A phenylalanine on a helix of the target, an ABM domain-containing protein from Dictyostelium, was the landmark of the site addressed by this 94-residue helical minibinder. Around it lay a mixture of small, charged and nonpolar side chains, with the target's N-terminal segment nearby.

The target sequence was: MSSTQQVNVLAIASCKPEFTQEFIEFFKTIVKESRKEKGMIKYDLNQDSVNPNVFYVCEEYKSMADFEFHKTTPHFLSMVKYVEGKVESLEIKLMKPIE

The starting binder was: SFRREKRELLRVAEDLIRFLKRQKKKYVGRAKSERAYKEIKKEFDDMIDYAKGIKKNLEKLEPSMANFIENVREALKALKELVRKEIEEIKKIN

This is the structural model for those sequences.
């Protein structure tokens, strides 16, 4: 949609060590489904270089409406339910691109 | 309650879809060229598809997912704001 501002999101998750490999396998599915969304520019899972149980999800949406739409999807809801009891911390940063 | 809120938000989504279809008819009818016609139609069709997508996701919510009602409310709010801005841009085509 032509009159919109791109929205960038950084999610930082520290999972319990015993769930690290399971988290990776589960989130591969979330990445795959999220990248199918019309308004998704980027959705990448990254692992911290030093602490293997720390993950970064780098997200770019065409608009705020696309970010809010993402939060209504079945795969988003599945992800929220999955992380309950498996992550020790979660931080979400909303950002704007600097041109 | 979950059932009442879900019914309310379904009505909001349906009202928005009806509004967009009426606006589409109005602005498509004012198009002065084939290019303007196609551009206006595409913009409205995209917004209508978006509203239908939110409605479809809302329809799938079960009572066990009741805490996600606010996610749907925020998505409809964000879409309404987008719709308002896009219609202002569409007015400039004519």
């Amino acid at each position: 949609m032509s009159s919109t501002q791109q929205v960038n999101v950084l999610a930082i998750a520290s999972c319990k060590p015993e769930f690290t490999q399971e988290f990776i396998e589960f989130f591969k599915t979330i990445v795959k489904e999220s990248r199918k969304e019309k308004g998704m520019i980027k959705y990448d899972l990254n692992q911290d270089s030093v602490n293997p149980n720390v993950f970064y999800v780098c997200e770019e949406y065409k608009s705020m409406a696309d970010f809010e739409f993402h939060k209504t999807t079945p795969h988003f809801l599945s992800m929220v339910k999955y992380v309950e009891g498996k992550v020790e911390s979660l931080e979400i940063k909303l950002m704007k691109p600097i041109e | 309650s979950f059932r009442r809120e879900k019914r309310e938000l379904l009505r909001v989504a349906e009202d928005l879809i009806r509004f967009l279809k009426r606006q589409k008819k109005k602005y498509v009818g004012r198009a002065k060229s084939e290019r303007a016609y196609k551009e206006i139609k595409k913009e409205f069709d995209d917004m209508i598809d978006y509203a239908k997508g939110i409605k479809k996701n809302l329809e799938k919510l079960e009572p066990s997912m009741a805490n996600f009602i606010e996610n749907v409310r925020e998505a409809l709010k964000a879409l309404k704001e987008l719709v308002r801005k896009e219609i202002e841009e569409i007015k400039k085509i004519n």

Every structure and binding outcome here was a prediction from a modelled interface, and none was measured. Each design was made from the best sequence so far, called the reference, and compared with it.

In the starting binder, helix 2 laid Y50 and I54 against target F69, N57 against target T72 and D46 against target K38. Helix 3 ran from F68, on target L77 and V80, past A75 and A78, on target E68, to E86 at target S3.

With K60L/N71V/K85S in the sequence, predicted affinity was far lower. Binder N71 had packed against target K71 and hydrogen-bonded to its backbone. Valine touched target K71 and T72, but its side chain could form no hydrogen bond. Binder position 60 still only grazed target P74, while S85 gained a hydrogen bond to target S3 and binder F68 reached target F76. The lost backbone bond was a plausible cause, though the three replacements could not be separated.

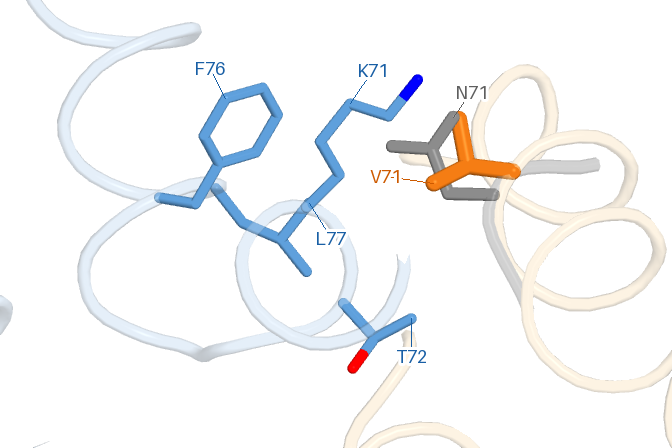
N71V is shown near target K71, T72, F76 and L77, with the old side chain gray, the new one orange and target residues blue. Only one of the repeated predictions is pictured each time, with dashes for its possible hydrogen bonds; the discussion ignores those that don't recur across predictions.

When E43S/D46W/I54T was made in this binder, modelled binding went down. Tryptophan gave up the salt bridge between binder D46 and target K38 and merely brushed target D66. Threonine, smaller and more polar than isoleucine, kept little of the contact between binder I54 and target F69. Binder position 43 stayed marginal, so the lost charge pair, the thinner packing or both probably mattered.

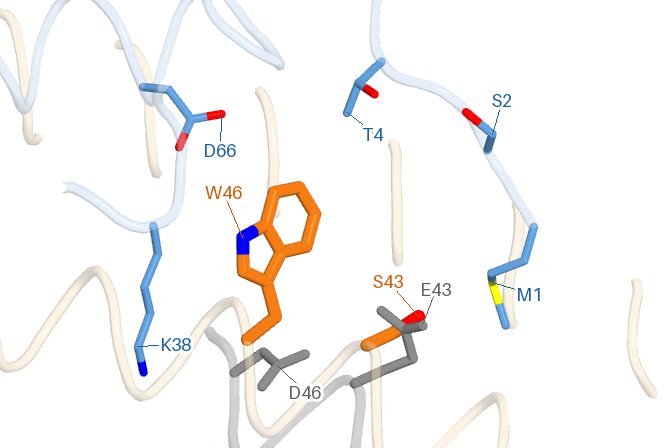
D46W and E43S are shown with target M1, K38 and D66.

In the R11E/D46E/F68N design, the predicted bond with the target was weaker than in the reference. Glutamate kept the charge of binder D46 yet lost its salt bridge to target K38, suggesting that reach mattered as well as charge. Binder F68 had covered target L77 and V80, a nonpolar patch well suited to a ring, whereas asparagine reached only L77. Binder position 11 lay outside the interface, and new packing between binder E86 and target M1 did not compensate.

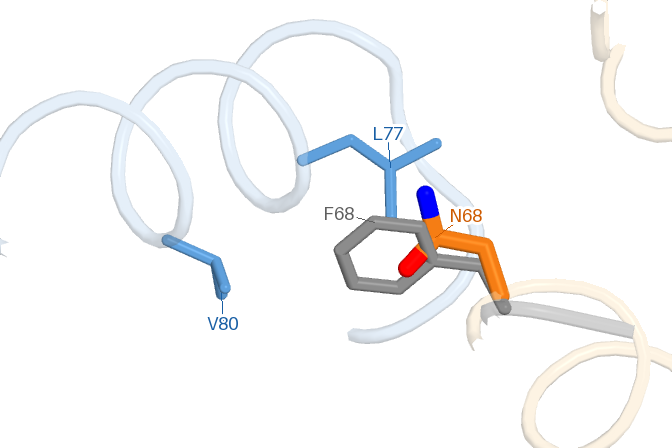
F68N is shown beside target L77 and V80.

Once V72A/A75Q/K85D was introduced, expected affinity fell sharply. Binder V72 had rested on target T72 and binder A75 on target E68, while K85 had skimmed target S3. The design could not be placed reliably on the target, so its new contacts were unknown. Alanine may have left a gap at position 72, or glutamine may have overfilled the space at 75.

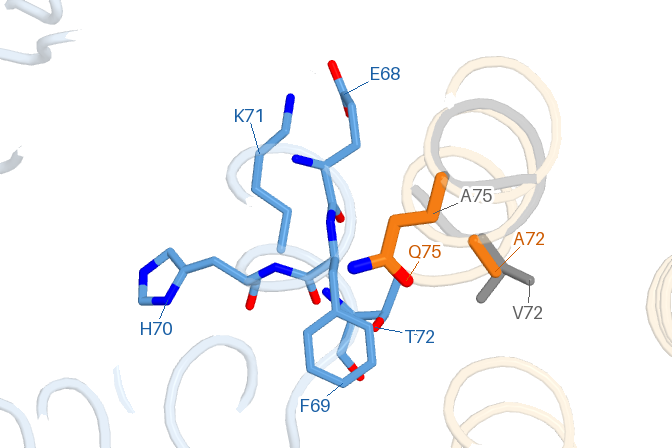
A75Q and V72A are laid onto the reference pose near target E68, K71 and T72.

Making N57M/A78K sent predicted binding steeply down. Binder N57 had both packed against and hydrogen-bonded to target T72, and methionine lacked the amide for that bond. Binder A78 had nestled against target A65 and E68, where a lysine may have been too long despite the nearby acid. No trustworthy arrangement emerged against which to check either idea.

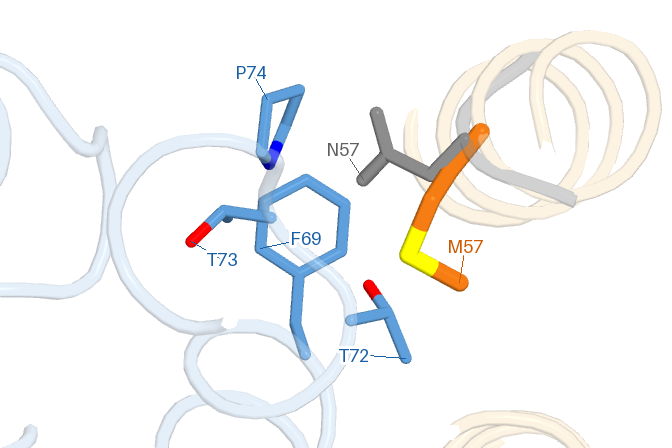
N57M is laid onto the reference pose beside target F69, T72, T73 and P74.

The I54W/L61D/E89D design was predicted to hold the target far more weakly than the reference. Its position was again unresolved. Binder I54 had leaned on target F69, and tryptophan may have crowded that ring. Binder L61 and E89 had only grazed target L77 and S3, respectively, although a new charge near the leucine could also have been costly.

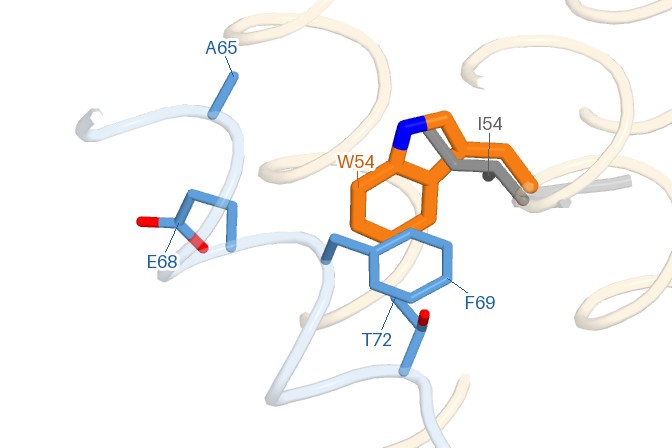
I54W is overlaid on the reference pose with target A65, E68, F69 and T72.

With E86P/E89Q in place, computed affinity was lower. Binder E86 had hydrogen-bonded to the side chain and backbone of target S3, which E89 had lightly touched. Neither new residue kept a steady contact. Proline, lacking a backbone amide hydrogen, may also have disturbed helix 3. The starting binder remained the reference.

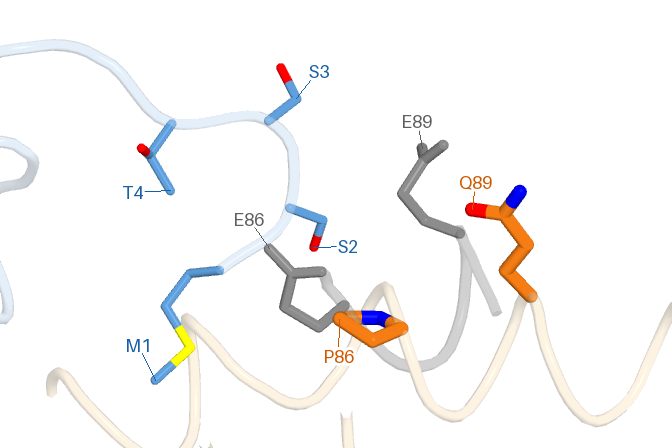
E86P and E89Q are shown with target M1, S2, S3 and T4.

When N67R/K85E was made, predicted binding went up. Binder N67 had had no steady partner, but the longer, positive arginine formed a salt bridge with target E84. Farther along helix 3, E85 turned a glancing contact into packing on target S3 and hydrogen bonds to target S2 and S3, including the S3 backbone. A carboxylate could accept bonds from both serine hydroxyls and backbone amides, which lysine could not. Either replacement or both could have supplied the gain, and both entered the reference.

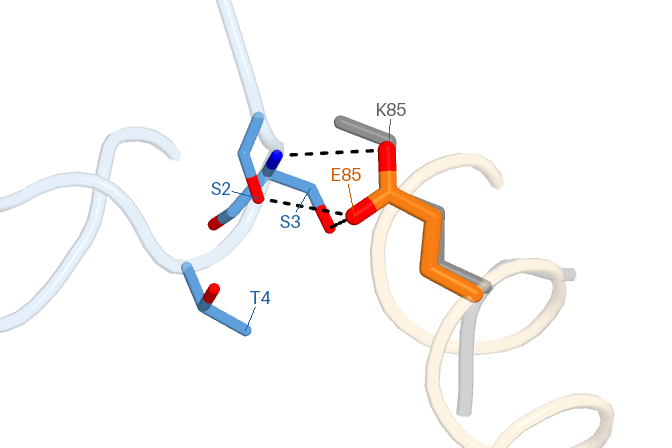
K85E is shown beside target S2, S3 and T4.

In the N57Q/F68M/E74I design, the modelled association was far weaker than in the new reference. Binder N57 had hydrogen-bonded to the side chain and backbone of target T72, and glutamine's extra carbon may have misplaced the amide. Methionine removed the ring lying on target L77 and V80, while binder E74 had hardly touched target E68. Without a dependable pose, the cause stayed uncertain.

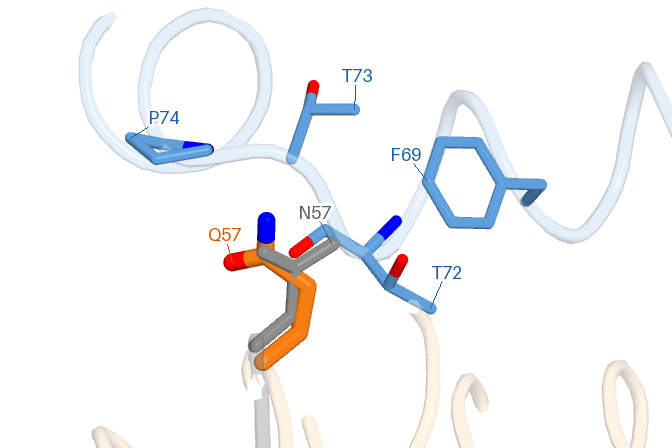
N57Q is laid onto the reference pose near target F69, T72, T73 and P74.

Once F68I/E85Q was in the sequence, predicted affinity dropped. Isoleucine kept target L77 but missed V80, as asparagine had, so nonpolar character alone seemed insufficient to span the patch. Neutral Q85 lost the hydrogen bonds to target S2 and S3 despite resembling glutamate in shape. Added packing by binder M65 on target L77, and by binder L82 and E86 on target M1, did not make up the difference.

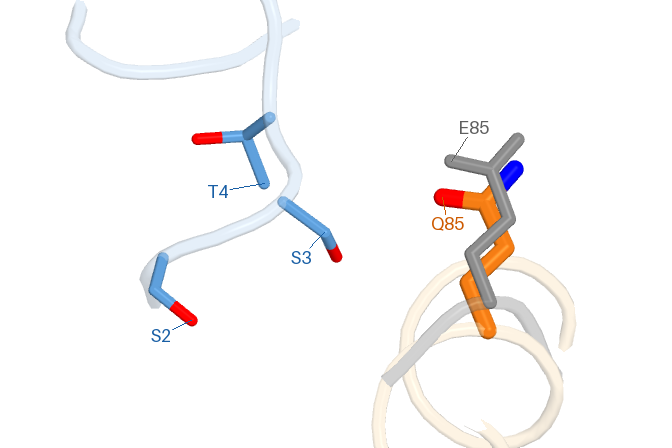
E85Q is shown with target S2, S3 and T4.

Making M65Q/E74N raised computed binding. In the binder loop before helix 3, M65 had by then lain against target K81, whereas glutamine only brushed target L77. Binder position 74 skimmed target E68 before and after. The contacts did not explain the gain, although removing an acid near target E68 may have eased repulsion. Both replacements were carried forward.

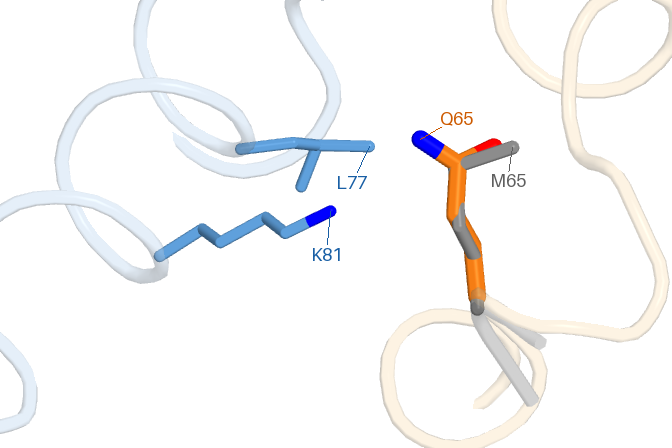
M65Q is shown near target L77 and K81.

In the G53R/A75K design, the expected hold on the target was much weaker than in the reference. Binder G53 had just touched target F69, and binder A75 had sat against target E68. Long, charged side chains at these positions may have propped the helices apart, though no credible complex was available to show it. Nothing suggested that the opposite charge on target E68 made lysine a good fit.

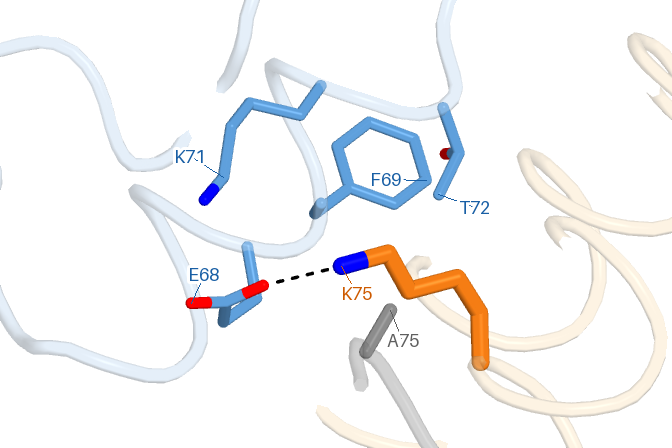
A75K is overlaid on the reference pose with target E68, F69, K71 and T72.

With P63E/L82E in the sequence, modelled affinity was lower. Binder L82 had packed against target S3 and A65, while glutamate made only fleeting contact with target T4, S63 and A65. Nearby, binder E85 lost its hydrogen bonds to target S3. Since binder loop position 63 made no steady contact, the likelier explanation was that leucine supplied nonpolar packing and helped keep the target's N-terminal segment in reach.

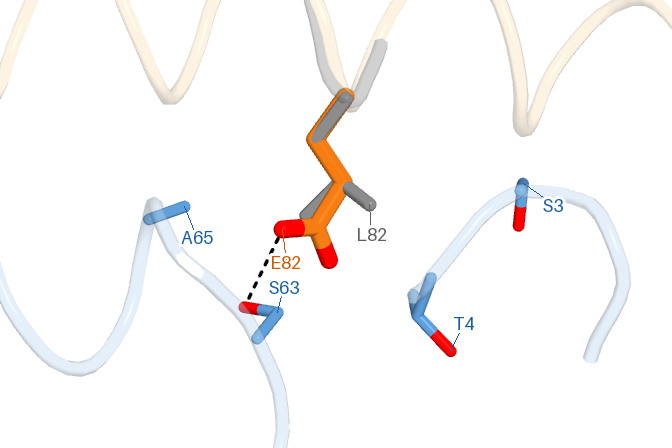
L82E is shown among target S3, T4, S63 and A65.

When K38E/Y50N/E62P was made in the binder, predicted binding rose. Binder Y50 had packed on target A65, D66 and F69 and hydrogen-bonded to A65 and D66, and asparagine retained only the F69 packing. Elsewhere, binder D49 gained a salt bridge with target K38, A78 reached target M64, and L82 reached target T4. A smaller residue may have let the helices settle differently, but binder E38 and P62, though without steady target contacts, could have acted through charge or loop shape. All three joined the reference.

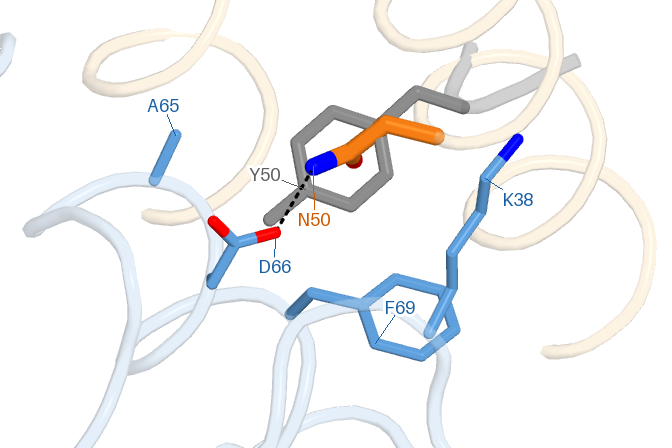
Y50N is shown with target K38, A65, D66 and F69.

The N74Y/A75Y design had a far weaker computed bond with the target than the reference. Binder N74 had grazed target E68, and A75 had packed directly against it. The tyrosine pair gave no reliable placement. Every design that enlarged A75 had met this fate, which pointed to limited room there, although each had carried other replacements.

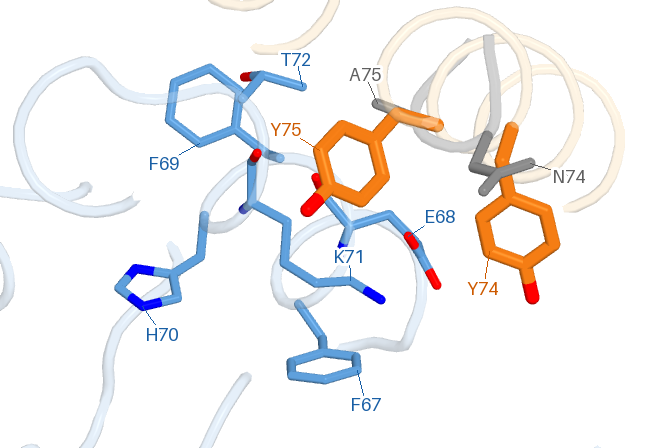
A75Y and N74Y are laid onto the reference pose near target E68, K71 and T72.

Once Y37R/N50L/R67K was introduced, predicted affinity was essentially unchanged. Binder L50 kept target F69 and added target A65, lysine preserved the salt bridge to target E84, and binder position 37 remained off the interface. Either long, positive side chain seemed serviceable at 67. The reference was kept.

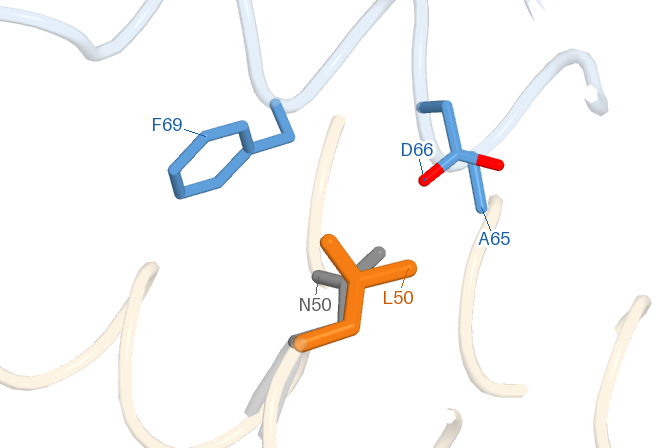
N50L is shown beside target A65, D66 and F69.

Making G53I/N71I drove modelled binding far down. Binder I53 packed on target F69, which glycine had barely reached, and I71 lay against target K71 and T72 without the former hydrogen bond to the K71 backbone. Binder N57 gained a bond to the target T72 backbone, but binder V72 and E86 lost their packing on target T72 and T4, respectively. As with N71V, nonpolar contact seemed a poor substitute for the amide, though bulk at 53 could also have shifted the fit.

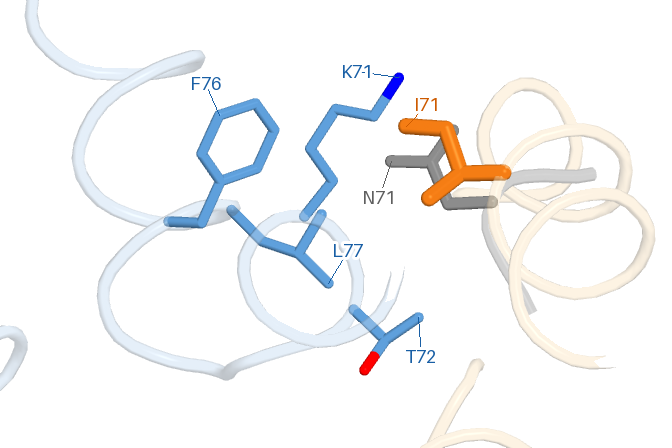
N71I is shown with target K71, T72, F76 and L77.

In the R35K/N50L design, the predicted bond was about as strong as in the reference, which was retained. Binder position 35 had no steady target contact, and L50 again added target A65 to the F69 packing. That extra contact brought no evident benefit, suggesting that position 50 accepted a medium-sized residue of either polarity.

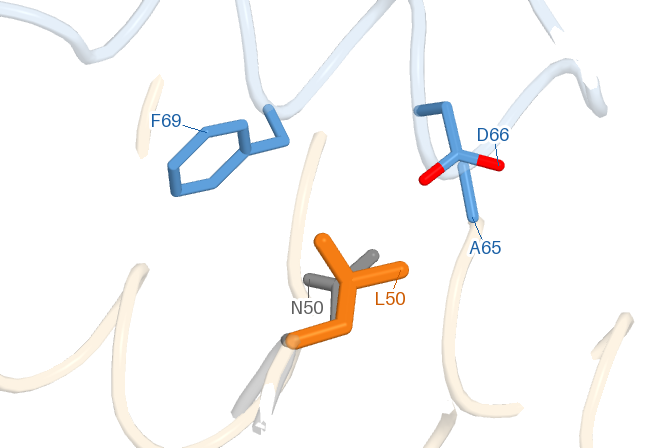
N50L is drawn near target A65, D66 and F69.

The best design overall carried K38E/Y50N/E62P/M65Q/N67R/E74N/K85E. It was predicted to bind far better than the start, with a confidently modelled interface.

Its sequence was: SFRREKRELLRVAEDLIRFLKRQKKKYVGRAKSERAYEEIKKEFDDMIDNAKGIKKNLEKLPPSQARFIENVRNALKALKELVREEIEEIKKIN

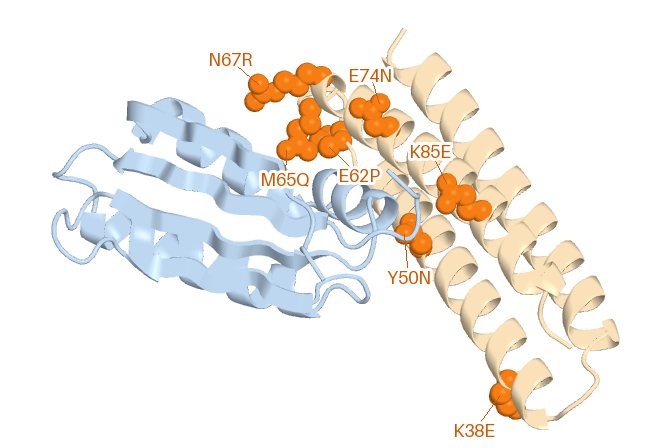
The whole final complex is shown with the target pale blue, the binder pale orange and side chains that differ from the start as orange spheres.

Because replacements came in groups, the preferences of single positions remained inferences. At the center, the predictions favored a close fit: small binder residues at G53, A75 and A78, I54 on target F69, and V72 on target T72. They favored asparagines at binder 57 and 71 for hydrogen bonds to target T72 and the K71 backbone, an aromatic F68 spanning target L77 and V80, and a nonpolar L82 beside target A65. Asparagine and leucine served similarly at binder 50.

Around that center, the predictions favored binder D46 and D49 facing target K38, arginine or lysine at 67 facing target E84, and E85 bonding to target S2 and S3, with binder E86 alongside. They disfavored designs that crowded the small positions, traded the asparagines at 57 or 71 for nonpolar or longer side chains, removed the ring at 68, put an acid at 82 or placed proline at 86.